Mutational analysis of a minibinder against a nuclear transport factor 2 family protein

The target was a nuclear transport factor 2 family protein from Stenotrophomonas.

Target sequence: MLSDGCAAFVAAHACGEAKQDAALAMIKAALPVITSIDWQRVPSRLEVPGVGLERLAQELSAIADAVGLPGEAVLTIVQVDGAVPSLGSRLQDWLVHAEELDFVDTLFLSMEDRVLIHWDFYKSLYAVRF

Starting binder sequence: GISDEQLERLASILEEMIKKSKDEYLIYIYKSFYEAVIAKDTASVRRNLRLAKFMLDSAQESEEKLEEFKKSDNNLDKYEELMEIYEEIQ

The two are predicted to dock like this:
């Protein structure tokens, strides 16, 4: 159950199913996807293992900068288990609620900048500009 | 909406998928989906069905992808059963 603050954030930033479908289609078209992204087949990837919640704000910001994601970019954020709808927000706005939104997989996509960041089930961070 | 009968069918399918899967990641996904079904959270159930469709479509893009899907998860027939219900609720 989400706190009132996180629930309000989700309600205000939920994007429609069409936006989610477009995001997933773009990822599948650009990257080797089966049930998940096969990052071992992405040679241009940036990779940081062992990123739990305590380190997430620091490491997510650092990998975003390293991959060239503008600080004000509005991302399509997809959580890959359906409990929460896809969200449209800036990275720093999402990070305020990361503890409650920490699910199996989180994909942070900038369609405009063609940047993907993935915080996976095993708590690795991956990033690519594609 | 989704009927109680459709929710019961989904629960039964997911119980089998959880038992059969050997992939820790996919088991966690199926359990989360199952919880949405038990709670009758219609929005979450619809989102999980759409994600399952995405996974199945991706796996069927090539023989290589399909073989990798089968190795990680022996539930192809169950995904097809999920899609039958997905089509019913459209």
């Amino acid at each position: 159950m989400l706190s009132d603050g996180c629930a309000a954030f989700v309600a205000a930033h939920a994007c429609g199913e069409a936006k989610q479908d477009a995001a997933l289609a773009m990822i599948k078209a650009a990257l080797p996807v089966i049930t998940s992204i096969d990052w071992q087949r992405v040679p241009s990837r940036l990779e940081v293992p062992g990123v739990g919640l305590e380190r997430l704000a620091q490491e997510l910001s650092a990998i975003a900068d390293a991959v060239g994601l503008p600080g004000e970019a509005v991302l399509t954020i997809v959580q890959v288990d359906g409990a929460v709808p896809s969200l449209g927000s800036r990275l720093q706005d999402w990070l305020v609620h990361a503890e409650e939104l920490d699910f199996v997989d989180t994909l942070f996509l900038s369609m405009e900048d063609r940047v993907l960041i993935h915080w996976d089930f095993y708590k690795s961070l991956y990033a690519v500009r594609f | 909406g989704i009927s109680d009968e459709q929710l019961e069918r989904l629960a039964s399918i997911l119980e089998e998928m959880i038992k059969k899967s050997k992939d820790e990641y996919l088991i966690y996904i199926y359990k989360s989906f199952y919880e949405a079904v038990i709670a009758k959270d219609t929005a979450s159930v619809r989102r999980n069905l759409r994600l399952a469709k995405f996974m199945l479509d991706s796996a069927q893009e090539s023989e290589e992808k399909l073989e990798e899907f089968k190795k990680s998860d022996n539930n192809l027939d169950k995904y097809e059963e999920l899609m039958e219900i997905y089509e019913e609720i459209q």

All structures and effects on binding described here came from computation, not experiment.

The first mutant of the starting template was S44T/F54D. Binder S44 had hydrogen-bonded to the target G82 backbone, and F54 had rested against target L24 and K28. In the presence of S44T/F54D, predicted binding appeared greatly diminished. No reliable pose emerged, possibly because aspartate suited that nonpolar contact poorly.

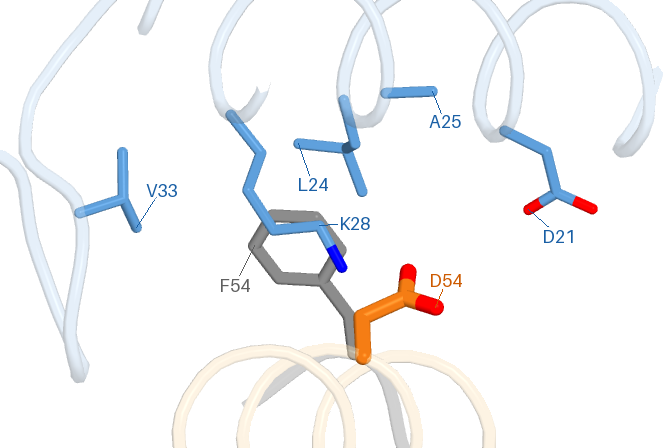
F54D laid onto the template pose near target L24 and K28, with the old side chain gray, the new orange and target residues blue. The close-ups each come from a single predicted structure, whose polar contacts are dashed; a bond that most other predictions lack is treated as absent in the text.

R47M/E64S replaced an arginine hydrogen-bonded to the target G82 and A83 backbone and a glutamate paired with target R41. In simulations, this mutant was predicted to bind far less favorably than the template. Its placement was uncertain, and losing either polar interaction could have been responsible.

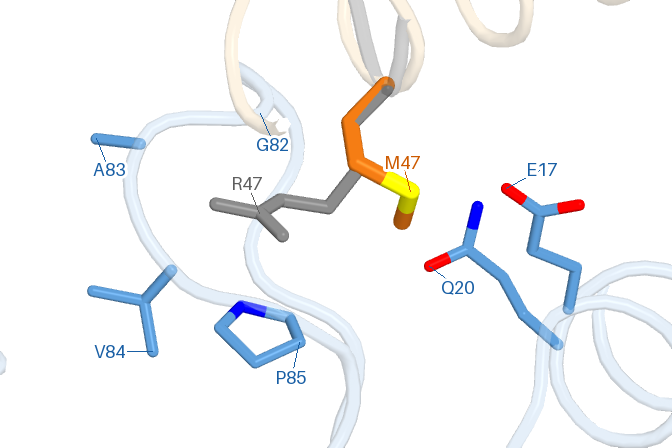
R47M laid onto the template pose near target G82 through P85.

S44T alone altered the helix 3 serine bonded to target G82. With S44T, the modelled binder held the target about as firmly. Threonine only grazed target G82 and A83, suggesting that the hydrogen bond was dispensable and implicating F54D in the earlier loss.

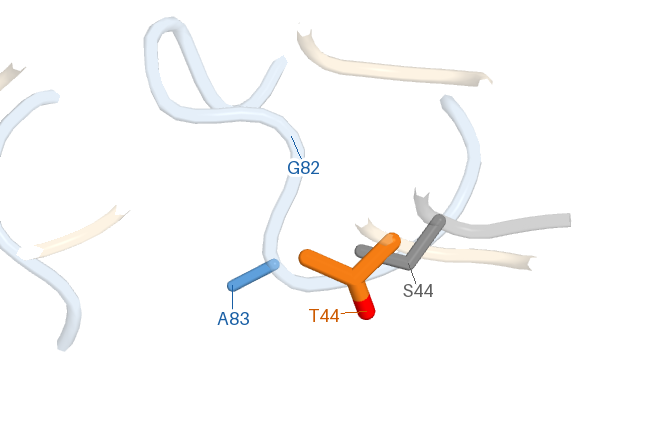
S44T beside target G82 and A83.

E61I/E68D changed two glutamates, the first salt-bridged to target K28 and the second lying against target I34. Put simply, this binder was predicted to stick much less tightly. I61 touched K28 without pairing charges, D68 scarcely reached I34, and binder E64 lost its bridge to target R41. Both electrostatics and packing probably suffered.

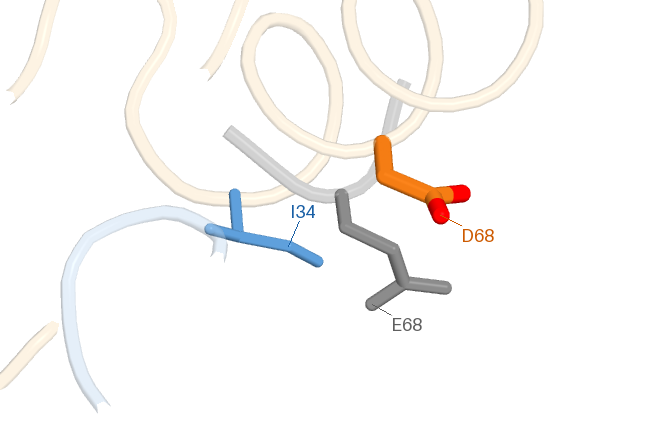
E68D beside target I34.

E61R reversed the charge facing target K28. The computed binding call was a large loss. Arginine still touched K28 but could not form the salt bridge, which, as with isoleucine, suggested that the negative charge mattered.

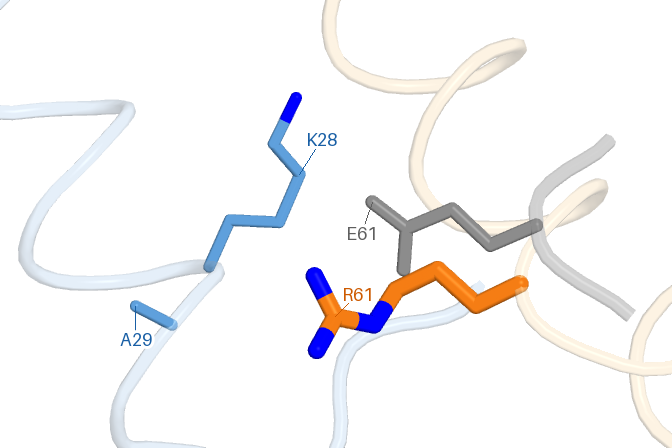
E61R near target K28 and A29.

R47F/K65Y replaced residues bonded to the target backbone, R47 at G82 and A83 and K65 at V33. With both mutations present, predicted binding appeared diminished. F47 lay against target Q20, V78 and V80 through G82, and Y65 against target P32 and I34. Aromatic packing apparently did not repay the lost hydrogen bonds.

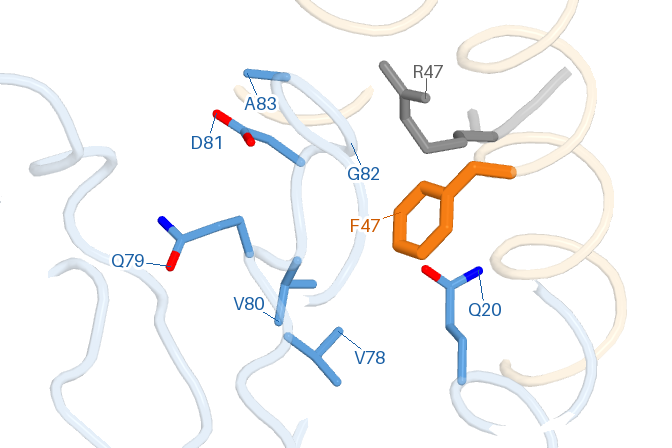
R47F near target Q20 and V78 through A83.

N48S/R50K altered helix 3, where N48 had bonded to the target D81 backbone and R50 had paired with target E17 and D21. In simulations, the mutant was predicted to bind more favorably, and it became the template. K50 kept both salt bridges, S48 brushed target G82, and binder Y25 and L26 reached target S36 and T35, respectively. Helix 2 may have settled closer, although neither mutation could be credited alone.

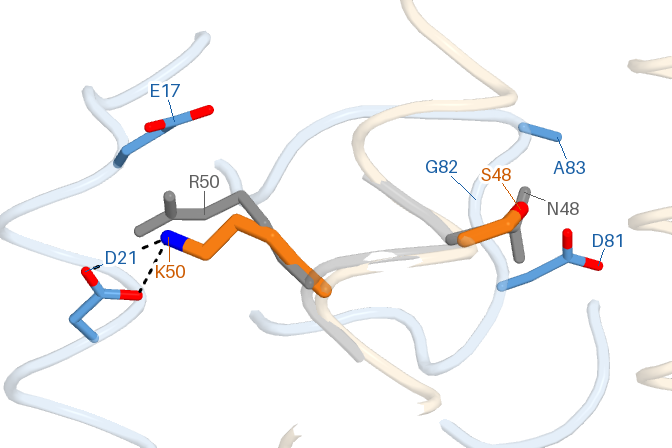
N48S/R50K near target E17, D21, D81 and G82.

R47H/L51F changed the arginine at the target G82 loop and a leucine lying on target D81. With this pair, the modelled binder held the target far less firmly. H47 bonded to target Q20 and the Q79 and V80 backbone, while F51 met target L24 and V80. These contacts seemingly could not replace those of arginine, or the bulkier F51 shifted the helix.

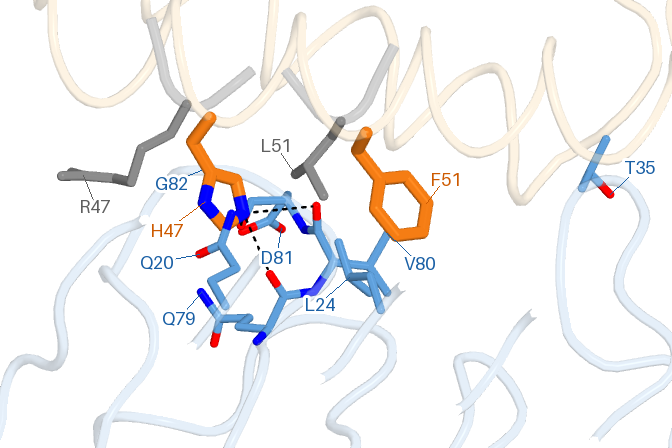
R47H/L51F near target Q20, L24 and Q79 through G82.

S48Q/L51H replaced the serine skimming target G82 and the same leucine. In short, the binder was expected to stick much less tightly. Q48 bonded to the target D81 backbone and H51 touched target V80, but helix 2 lost its contacts with target T35 and S36. Polar histidine may have suited the leucine site poorly.

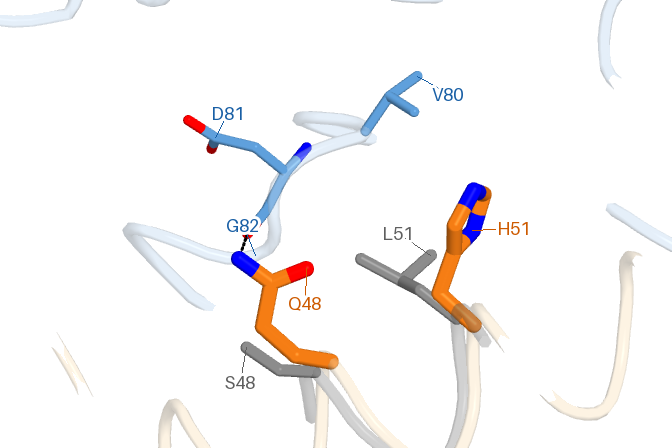
S48Q/L51H near target V80, D81 and G82.

S32A/S48R changed two serines, one hydrogen-bonded to target D81 and the other just reaching target G82. The computed binding call was a gain, and this mutant became the template. A32 gave up its bond, whereas R48 formed a salt bridge and a backbone hydrogen bond with D81. Charge pairing was the likely benefit, though the mutations were not separated.

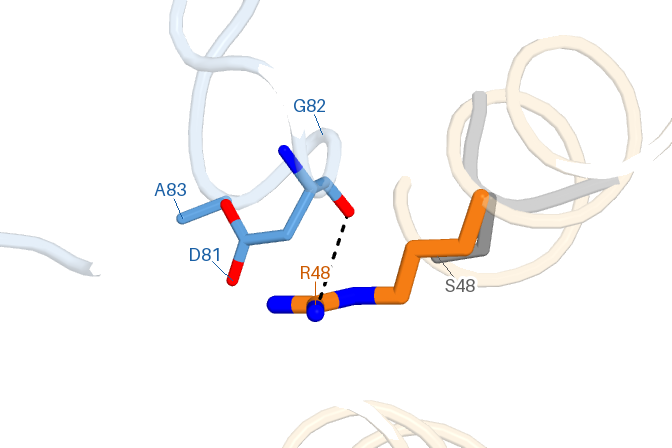
S48R beside target D81, G82 and A83.

Y28I/N74E replaced a helix 2 tyrosine resting on target V104 and F121 and a loop asparagine grazing target T35. In their presence, predicted binding appeared diminished. I28 retained F121 but lost V104, and E74 made no lasting contact. Isoleucine was perhaps too small to span the hydrophobic patch.

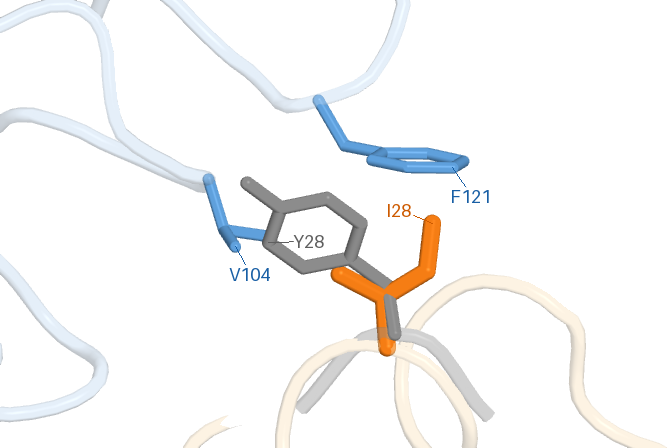
Y28I near target V104 and F121.

R47Y/F69V altered the arginine bonded to target G82 and A83 and a helix 4 phenylalanine lying on target T35. In simulations, the mutant was computed to bind far less favorably than the template. No dependable pose was obtained, so contacts could not explain the result.

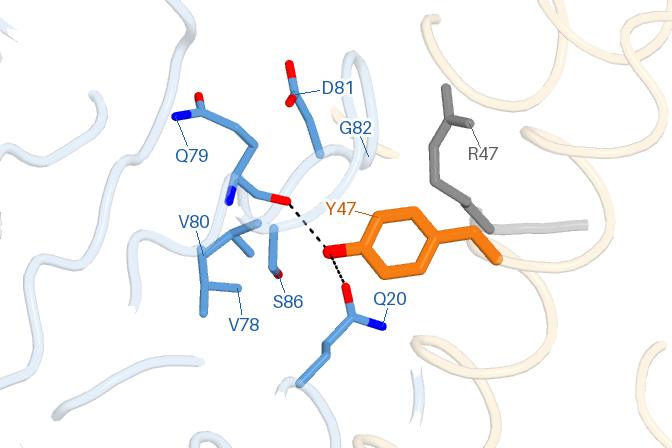
R47Y near target Q20, Q79, G82 and S86.

Y25R replaced a helix 2 tyrosine that hydrogen-bonded to target D105 and touched target F121. With Y25R, the modelled binder held the target more firmly, and the mutation was carried forward. Arginine kept the F121 contact, formed a salt bridge with D105 and bonded to the target T35 backbone. Its positive charge probably complemented the aspartate better than a neutral hydroxyl had.

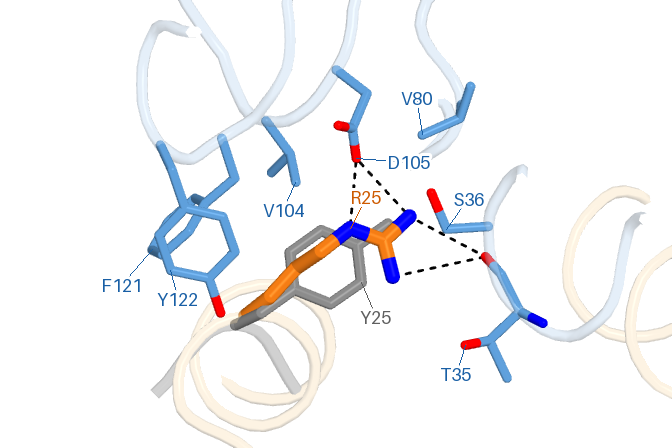
Y25R near target T35, D105 and F121.

R48Q/K65F removed the arginine paired with target D81 and the lysine bonded to the target V33 backbone. Put simply, the binder was predicted to stick less tightly. Q48 kept the backbone bond to D81 without the salt bridge, and F65 met target P32 and I34 without bonding to V33. Either polar loss could have contributed.

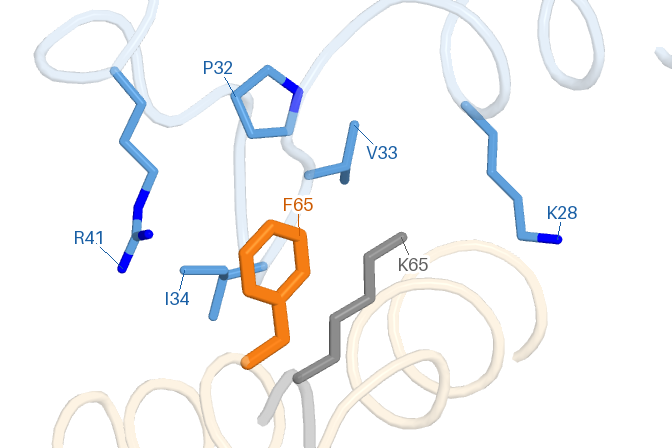
K65F near target P32, V33 and I34.

R47Y alone replaced the arginine bonded to target G82 and A83. The computed binding call was a large loss. Tyrosine bonded instead to target Q20, S86 and the Q79 backbone, while binder R48 lost its bridge to target D81. Which hydrogen bonds formed seemed to matter more than simply having them.

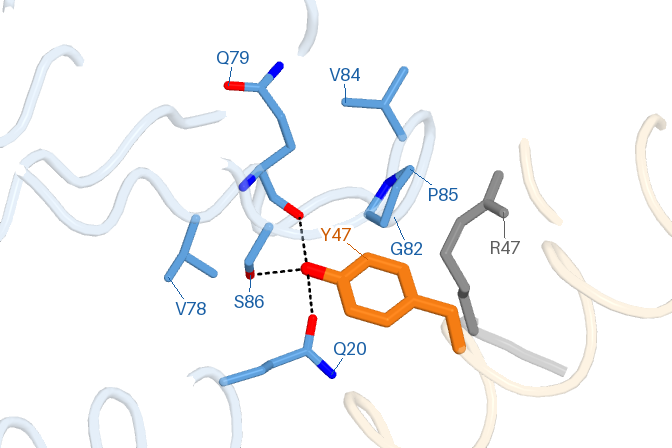
R47Y near target Q20, Q79, V84, P85 and S86.

R47W/M55I changed that arginine and a methionine in marginal contact with target I34, T35 and V80. In the presence of R47W/M55I, predicted binding appeared sharply diminished. W47 lay against target Q20, L24 and G82, and I55 against target T35. The loop hydrogen bonds and the salt bridge from binder R48 again disappeared, plausibly outweighing the added packing.

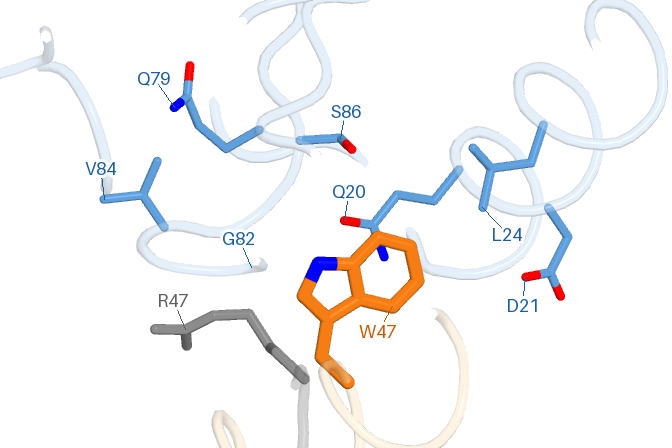
R47W near target Q20, L24 and G82.

R47G/F54S stripped away the arginine at the target G82 loop and the ring against target L24 and K28. In simulations, this mutant was predicted to bind far less favorably than the template. It could not be positioned reliably, perhaps because helix 3 lost both anchors and glycine also disfavors helices.

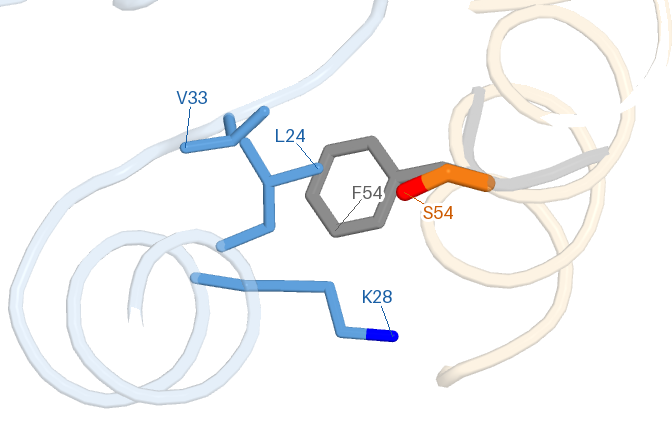
F54S laid onto the template pose near target L24, K28 and V33.

Y28F removed the hydroxyl from the ring lying on target V104 and F121. With Y28F, the modelled binder held the target about as firmly, and the template was retained. Phenylalanine preserved both contacts, suggesting that the ring was the useful part.

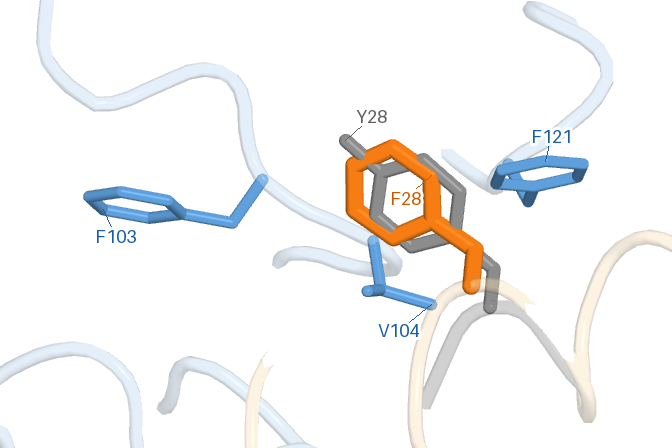
Y28F near target F103, V104 and F121.

The best design carried Y25R/S32A/N48R/R50K, with position 48 having passed through serine. It was predicted to bind far better than the starting binder, and its interface was modelled with confidence.

Final binder sequence: GISDEQLERLASILEEMIKKSKDERLIYIYKAFYEAVIAKDTASVRRRLKLAKFMLDSAQESEEKLEEFKKSDNNLDKYEELMEIYEEIQ

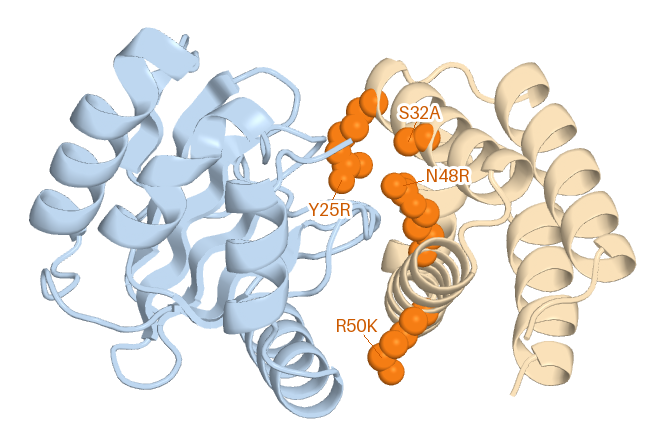
The final complex, with the target pale blue, the binder pale orange and side chains differing from the start as orange spheres.

Overall, the predictions favored charge complementarity: binder R25 against target D105, R48 against target D81, K50 against target E17 and D21, and E61 against target K28. Single mutations supported the choices at binder positions 25 and 61, whereas those at 48 and 50 rested on double mutants. Arginine was also preferred at binder position 47, where it bonded to the target G82 and A83 backbone; every mutant lacking it fared worse.

The models further favored an aromatic ring at binder position 28, over target V104 and F121, and retention of F54 against target L24 and K28. Binder L51, E64, K65, E68 and F69 seemed worth keeping, although each was changed only in combination. Disfavored changes included reversing the charge at binder position 61, trading R47 for aromatic bulk and, less certainly, placing small polar residues at position 54.